A tryptophan on a helix of the target, an Imm-5-like domain-containing protein from the Terrabacteria group, offers a broad aromatic surface amid arginines, lysines and histidines. The binder modelled against this site is a nanobody of 124 residues. Every structure and outcome described here is a computed prediction, and none has been measured in a laboratory.

Target sequence: MDLYFGELGAAFLETKKEDRTMDMNQFSLVKHDPEILKLLATTEHKAAAQWALDCLNRVLPVFEGKYPDEKIPMHAVQILKDWMNDKIPMWEARKYCWTVLKLARELEPQDKASCQIVRAASHCLATCHVPTHSEGTAMYAISAIQHLNREKSKADTIARMESERQWQMKRLLELREKSVSNAPVHP

Starting nanobody: QVKLEESGGGLVQAGGSLRLSCAASERTFIRYDVAWFRQAPGAEREFVAVIESYRGSTYYADSVKGRFTISRDNAKVTVYLQMNNLKREDTAVYFCAVFRDWADVDNVDEAKYWGQGTQVTVSS

A model of the two together, with the target as the first chain:
Amino acid sequence: MDLYFGELGAAFLETKKEDRTMDMNQFSLVKHDPEILKLLATTEHKAAAQWALDCLNRVLPVFEGKYPDEKIPMHAVQILKDWMNDKIPMWEARKYCWTVLKLARELEPQDKASCQIVRAASHCLATCHVPTHSEGTAMYAISAIQHLNREKSKADTIARMESERQWQMKRLLELREKSVSNAPVHP
Amino acid sequence: QVKLEESGGGLVQAGGSLRLSCAASERTFIRYDVAWFRQAPGAEREFVAVIESYRGSTYYADSVKGRFTISRDNAKVTVYLQMNNLKREDTAVYFCAVFRDWADVDNVDEAKYWGQGTQVTVSS
Repeated sequence: MDLYFGELGAAFLETKKEDRTMDMNQFSLVKHDPEILKLLATTEHKAAAQWALDCLNRVLPVFEGKYPDEKIPMHAVQILKDWMNDKIPMWEARKYCWTVLKLARELEPQDKASCQIVRAASHCLATCHVPTHSEGTAMYAISAIQHLNREKSKADTIARMESERQWQMKRLLELREKSVSNAPVHP
Repeated sequence: QVKLEESGGGLVQAGGSLRLSCAASERTFIRYDVAWFRQAPGAEREFVAVIESYRGSTYYADSVKGRFTISRDNAKVTVYLQMNNLKREDTAVYFCAVFRDWADVDNVDEAKYWGQGTQVTVSS
């Protein structure tokens, strides 16, 4: 935990997770990723926000197809974009995270995959405050993929989760490269 | 390591008030978002309220909004939960927990530290 949130995290995680479900114990991609957190520490804030949007958009269409009349996640995306375009301050933008989290709680007992997509949307919006929330978006997107594929073999599900994490990492690196190349010479 | 100690629990009649305290051993506490949770017998831990470190914004579960107030005193390294108009359904063990960001309160595994809990019992 201490490398993500402290120095003793790996031992703590191993001890606490011996009785957890097979899906949680076997899918390390749903754990915090120290490589991503290290990269985010030096990633430009709005690049981290764009990365969160890109990670979310990999799974958000599944939610929108299932709940076409539920606009809360789309509204969260628009609020983050408004913050990225300097239309609203961070402290106003992040308030909507509470509404997004309430939806996730309502979905959790009935539709875990959709719950995880909505949690990804909440972390996406929270990136306006703290760039490392974008890693939360990436993690919950992977968790959504896990739940969407529970009827497939374990090996197939792991492969899809690993492929998505590889895409997420590649995309983060691309956005970091664009940020450096396009950094304004003037404020 | 931050140690958290809850106090102020007890027996109170319905309609009454109680104030819980969460005191911390380390001043790094003032940089964290602090939440209260509660757990009734046979139930899962549920979110009650959170106060952020940055601007002091507060958020409440619907079941307590308007009745409970979370606040912090950084000089005393303490967070409080003022509970008014208590109801029988408020009976639970109340825990404080610290988070780097309140947006994570729905995932209890993201809490960095937990207190031991303090019992609140509301009688008719």

Numbering runs sequentially along each chain and follows no antibody scheme. The tryptophan is the target's W98, and at the start the binder's F47, Y59 and W102 lie against it. Nearby, the target's R94 forms salt bridges with the binder's E52 in CDR2 and D101 in CDR3. Each step applies swaps chosen by a script to the incumbent, the best design so far, and is judged against it.

## Step 1: D101S and D104H

Both swaps replace aspartates in CDR3. Besides pairing with the target's R94, D101 hydrogen-bonds to its H129 and H133, while D104 only grazes its H123 and H133. Predicted affinity falls sharply, and the starting design remains the incumbent. The variant has no reliable placement on the target. Loss of the D101 salt bridge is a plausible cause, although the swaps cannot be separated.

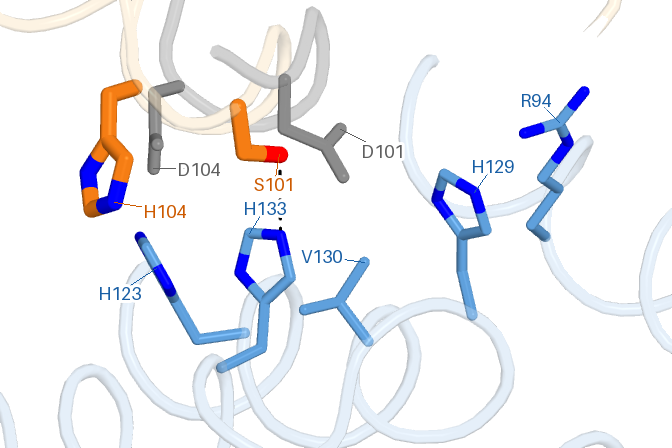
D101S and D104H near the target's R94, H123, H129 and H133, with old side chains in gray, new ones in orange and target residues in blue. In every panel, a dashed line is a polar contact in that particular model; a bond that most other predictions lack is treated as absent in the text.

## Step 2: A103D

A103, in CDR3, lightly brushes the target's L101, H123, A126 and H133. A103D leaves the nanobody a weaker predicted binder and is dropped. No dependable pose emerges, perhaps because a carboxylate would shed water in this partly nonpolar spot without adequate compensation.

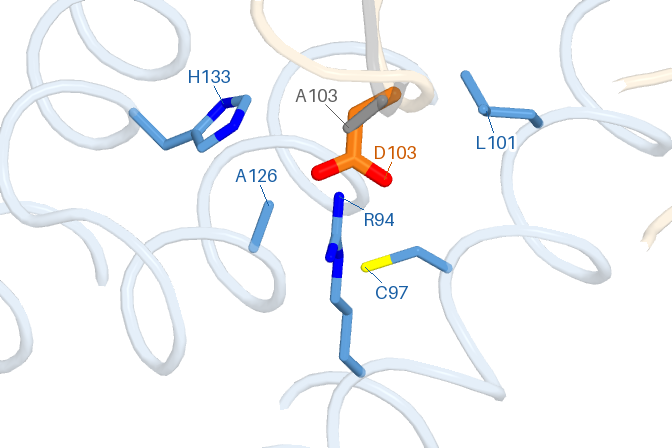
A103D among the target's C97, L101, A126 and H133.

## Step 3: K112W

Tryptophan replaces a lysine late in CDR3 that has no lasting contact with the target. All told, the K112W variant is expected to bind far more weakly, and it is discarded. Its position on the target is uncertain, and the contacts do not explain the loss.

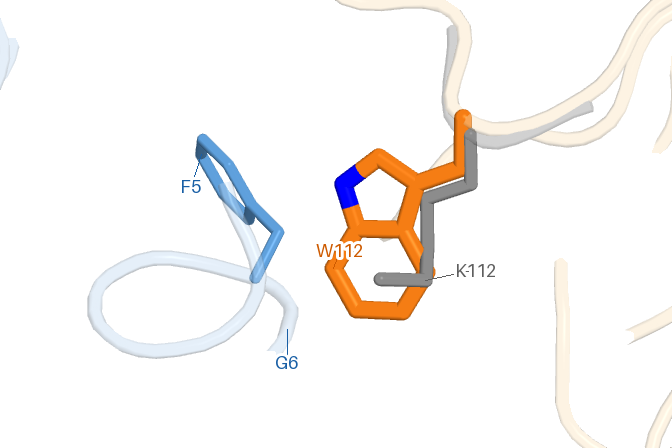
K112W laid onto the earlier design's pose, with the target's F5 and G6.

## Step 4: D101P and D106E

In CDR3, D101 engages the target's R94, H129 and H133, and D106 forms salt bridges with its R105 and R119. With D101P and D106E, the binder's modelled hold loosens greatly, so the incumbent stands. The variant cannot be placed with confidence. Glutamate keeps the charge at greater length, whereas proline removes it and constrains the backbone. D101P is thus the likelier cause, though it is not tested alone.

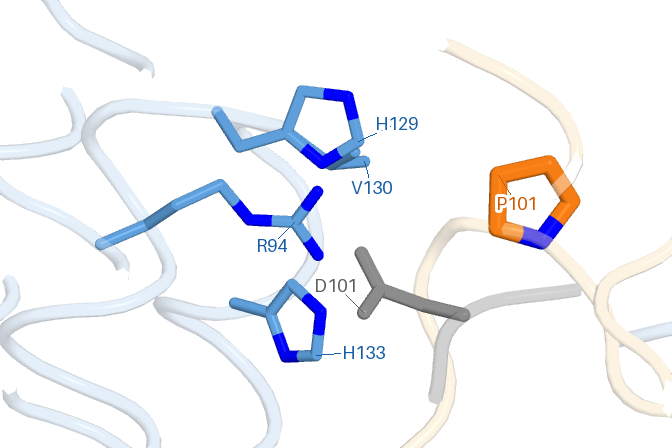
D101P laid onto the earlier design's pose, beside the target's R94, H129 and H133.

## Step 5: A103V

Valine adds two methyl groups to the CDR3 alanine that skims the target's L101, H123, A126 and H133. Computed affinity improves, and the variant becomes the incumbent. V103 settles against the target's C97, A126 and H133, although the binder's D106 loses its salt bridge to the target's R119. A modest nonpolar branch probably fills space that alanine leaves open, without the cost of burying an aspartate.

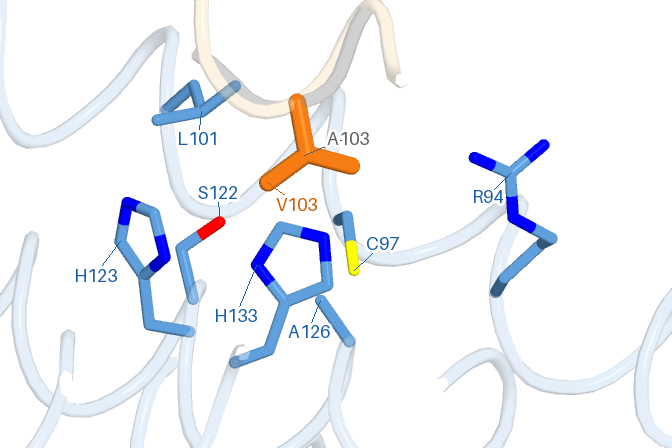
A103V with the target's C97, H123, A126 and H133.

## Step 6: W102F and V105I

In CDR3, W102 rests against the target's R94, C97, W98 and L101, while V105 just reaches its R105. W102F and V105I together make the nanobody a stronger predicted binder, and both are carried forward.

F102 keeps the same neighbours with a smaller ring, and I105 meets the target's W98. The pose shifts, so that the binder's D33 pairs with the target's R94, its R100 hydrogen-bonds to the target's T132, and its V103 leans on the target's H123. The gain may come from this reseating, but neither swap can be credited alone.

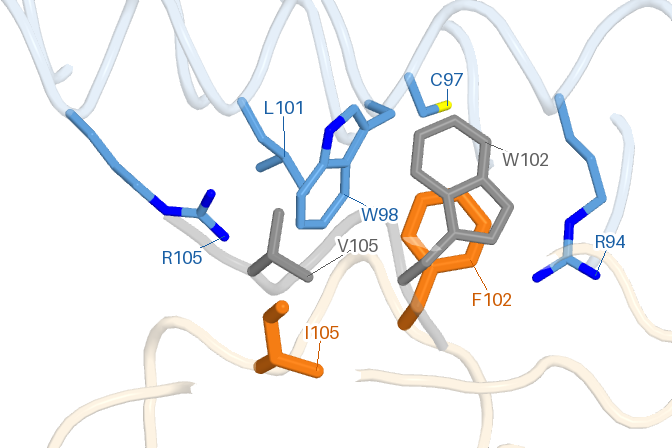
W102F and V105I beside the target's R94, C97, W98, L101 and R105.

## Step 7: R100P and V108R

R100, in CDR3, hydrogen-bonds to the target's T132 and H133 and lies against the latter; V108, in the same loop, has no regular partner. Overall, the variant with R100P and V108R is predicted to bind much more weakly and is set aside. P100 only grazes the target's H129, and R108 finds no stable contact. The pose shifts, bringing the binder's Y54 against the target's M90. Lost hydrogen bonds or a constrained loop could be responsible, though R108 may contribute.

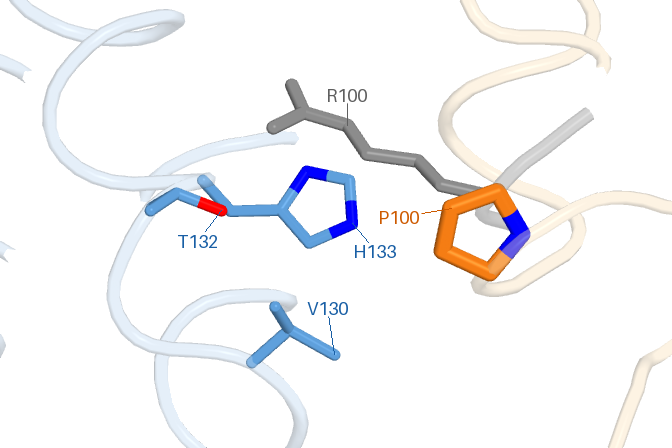
R100P near the target's V130, T132 and H133.

## Step 8: I30S and S53G

Neither I30 in CDR1 nor S53 in CDR2 touches the target consistently. With I30S and S53G, the binder's predicted hold tightens, and both swaps join the incumbent. The new residues also make no steady contact, and the binder's D101 loses its hydrogen bond to the target's H133. The contacts do not account for the gain; an effect on loop shape is possible.

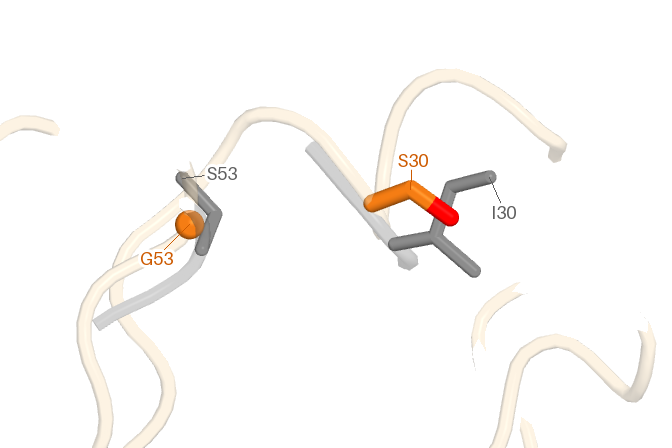
S53G and I30S, with no target residue close enough to be drawn.

## Step 9: V103E and N107V

In CDR3, V103 sits against the target's H123, A126 and H133, and N107 brushes its L29 and V30. After V103E and N107V, modelled affinity drops steeply, and neither is kept. E103 contacts the target's C97 and A126, while V107 skims its K31 and Y140. Among other adjustments, the binder's D109 leaves the target's V30. An acid at position 103 is a likely liability, as with A103D, although the second swap clouds the comparison.

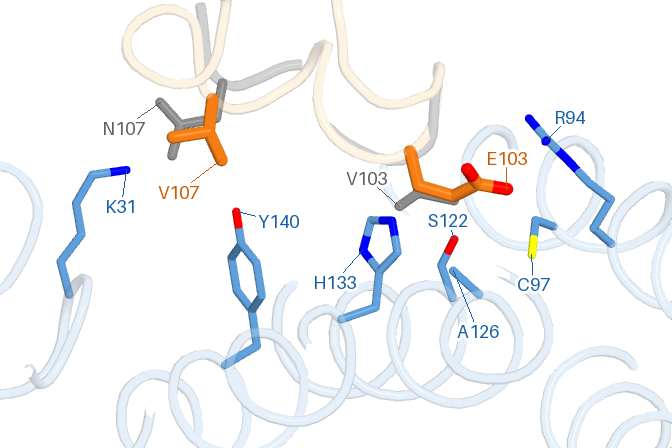
V103E and N107V with the target's K31, C97, A126, H133 and Y140.

## Step 10: V103A

This swap restores the original alanine where the binder's valine meets the target's H123, A126 and H133. V103A leaves a far weaker predicted binder, so valine stays. No trustworthy pose remains. Together with step 5, this suggests that valine's extra nonpolar bulk matters both before and after the pose shifts.

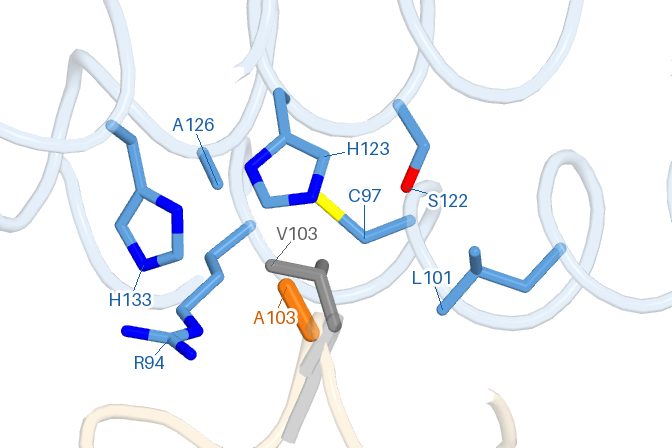
V103A among the target's C97, H123, A126 and H133.

## Step 11: I105E

Glutamate replaces the CDR3 isoleucine that lies on the target's W98. In sum, the I105E variant is computed to bind far more weakly and is rejected. It has no well-defined placement. A carboxylate is probably a poor substitute for hydrocarbon against the indole ring, even with basic target residues nearby.

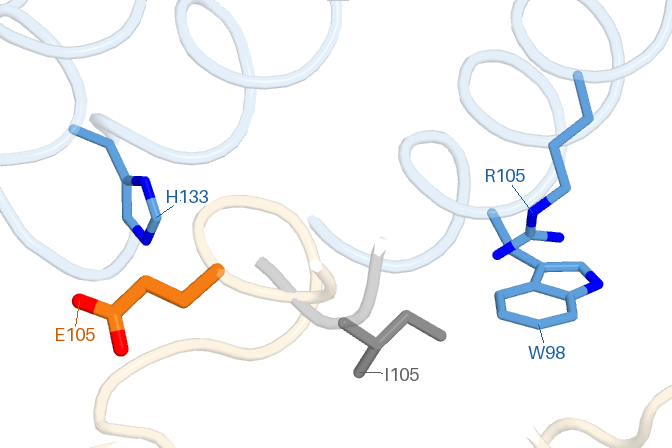
I105E laid onto the earlier design's pose, with the target's W98, R105 and H133.

## Step 12: R55W

R55, in CDR2, lies against the target's W91. With R55W, the modelled hold on the target loosens greatly, and arginine is retained. W55 still contacts that ring. Elsewhere, the binder's D101 regains its hydrogen bond to the target's H133, while its D109 parts from the target's V30. Arginine may offer a cation–π interaction, the attraction of a positive charge to an aromatic face, that a neutral ring cannot reproduce.

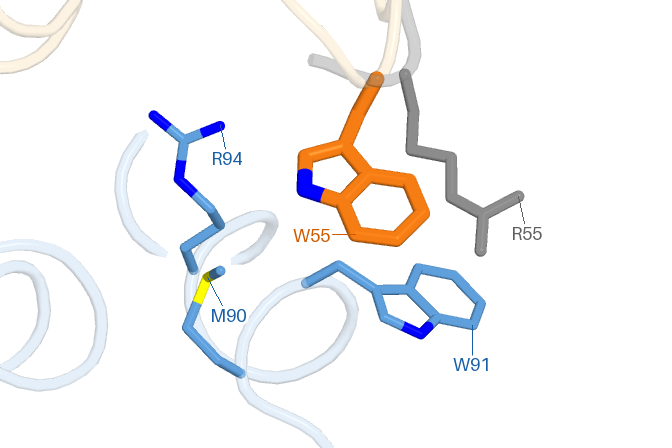
R55W near the target's M90, W91 and R94, with the old binder laid onto the new pose.

## Step 13: Y54H and R55L

Of these CDR2 neighbours, Y54 has no persistent contact in the incumbent, and R55 meets the target's W91. Expected affinity is much lower with Y54H and R55L, and both are dropped. H54 gains no partner, L55 keeps the tryptophan contact, and the binder's D109 again leaves the target's V30. Nonpolar contact alone may be insufficient at position 55, though Y54H could share the blame.

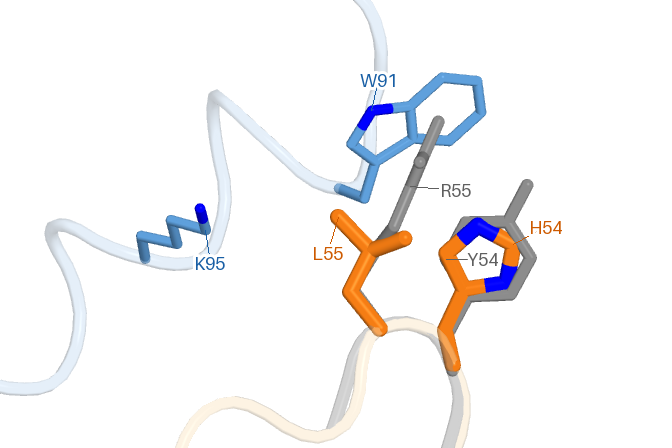
R55L and Y54H near the target's W91 and K95, with the old binder laid onto the new pose.

## Step 14: R55Y

Tyrosine now replaces the binder's arginine beside the target's W91. R55Y leaves the nanobody a weaker predicted binder, by less than R55W does, and the incumbent is unchanged. Y55 rests on the same ring, with no contact changes elsewhere. This points to a property of arginine itself, plausibly its charge or flexible reach.

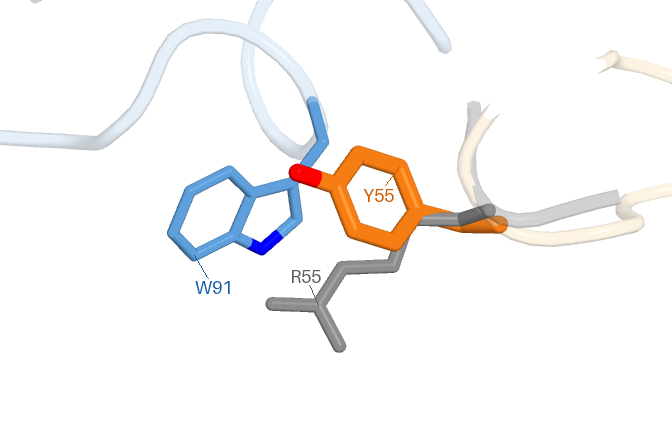
R55Y beside the target's W91.

## Step 15: R55G and R100P

The binder's R55 contacts the target's W91, while its R100 hydrogen-bonds to the target's T132 and rests on the adjacent H133. All told, the variant with R55G and R100P is predicted to bind far more weakly and is not kept. G55 has no stable contact, and P100 scarcely reaches the target's R94 and H129. Packing is also lost between the binder's E52 and D109 and the target's R94 and V30, respectively. Both swaps remove interactions, so either may drive the decline.

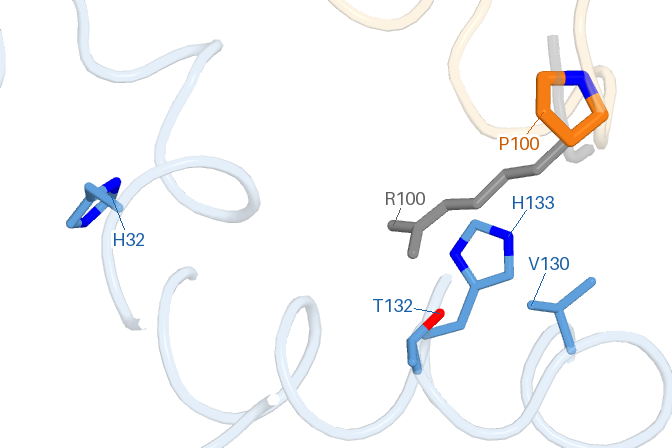
R100P with the target's H32, V130, T132 and H133.

## Step 16: R55G and V103S

These swaps shrink the binder's R55, which touches the target's W91, and its V103, which touches the target's H123, A126 and H133. With R55G and V103S, the computed hold slackens sharply, and the incumbent stands. G55 loses the tryptophan, S103 only brushes its surroundings, and the binder's R100 trades packing against the target's H133 for its V130. Serine probably underfills the space, as alanine seems to, but its effect is not isolated.

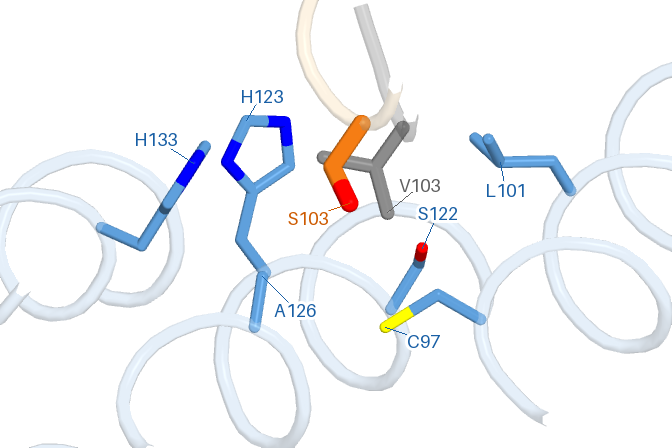
V103S among the target's C97, L101, H123, A126 and H133.

## Step 17: D33L

D33, in CDR1, forms a salt bridge with the target's R94. Predicted affinity worsens greatly with D33L, so aspartate stays. L33 makes no lasting contact, and the binder's E52 and D109 lose their packing against the target's R94 and V30. Contacts gained by the binder's D101 and D106, with the target's H133 and L101 respectively, apparently do not compensate. Leucine is branched like aspartate but uncharged, making the lost charge pairing the likely cause.

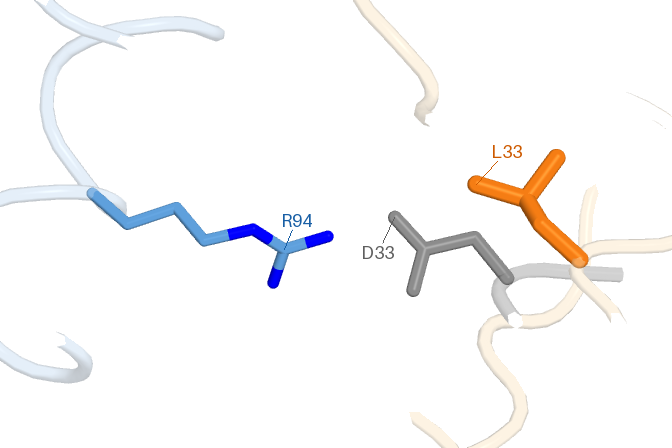
D33L beside the target's R94.

## The resulting design

The best design is the incumbent from step 8, carrying I30S, S53G, W102F, A103V and V105I. It is predicted to bind far more strongly than the starting nanobody, and its interface is modelled with confidence.

Final nanobody: QVKLEESGGGLVQAGGSLRLSCAASERTFSRYDVAWFRQAPGAEREFVAVIEGYRGSTYYADSVKGRFTISRDNAKVTVYLQMNNLKREDTAVYFCAVFRDFVDIDNVDEAKYWGQGTQVTVSS

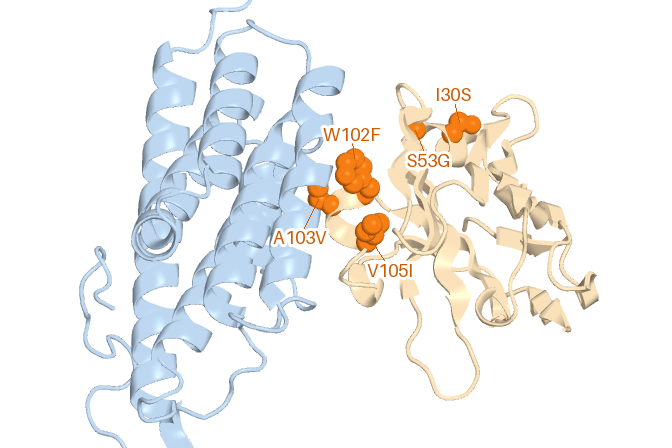
The whole final complex, with the target in pale blue, the binder in pale orange and side chains that differ from the start as orange spheres.

The predictions favor a binder that surrounds the target's R94 with acids, here D33, E52 and D101; the evidence is most direct for D33. They also favor aromatic and aliphatic cover for the target's W98, supplied by the binder's F47, Y59, F102 and I105. At binder position 103, a compact nonpolar branch suits the target's H123, A126 and H133, and valine is the best residue tried.

Arginine is preferred at binder position 55, against the target's W91, and probably at position 100, against its T132 and H133, although R100 is only ever replaced by proline in paired swaps. The binder's D106 pairs with the target's R105 and R119 in the final model, and its D109 and E110 reach the target's V30 and H32, but none of these is tested alone.

The predictions argue against acids at binder positions 103 and 105, despite the site's many basic residues, and against shrinking V103, replacing R55 with a neutral side chain, or removing the charge of D33 and probably D101. Proline at positions 100 or 101 is suspect, and tryptophan at 112 is disfavored even though the lysine there has no steady contact with the target.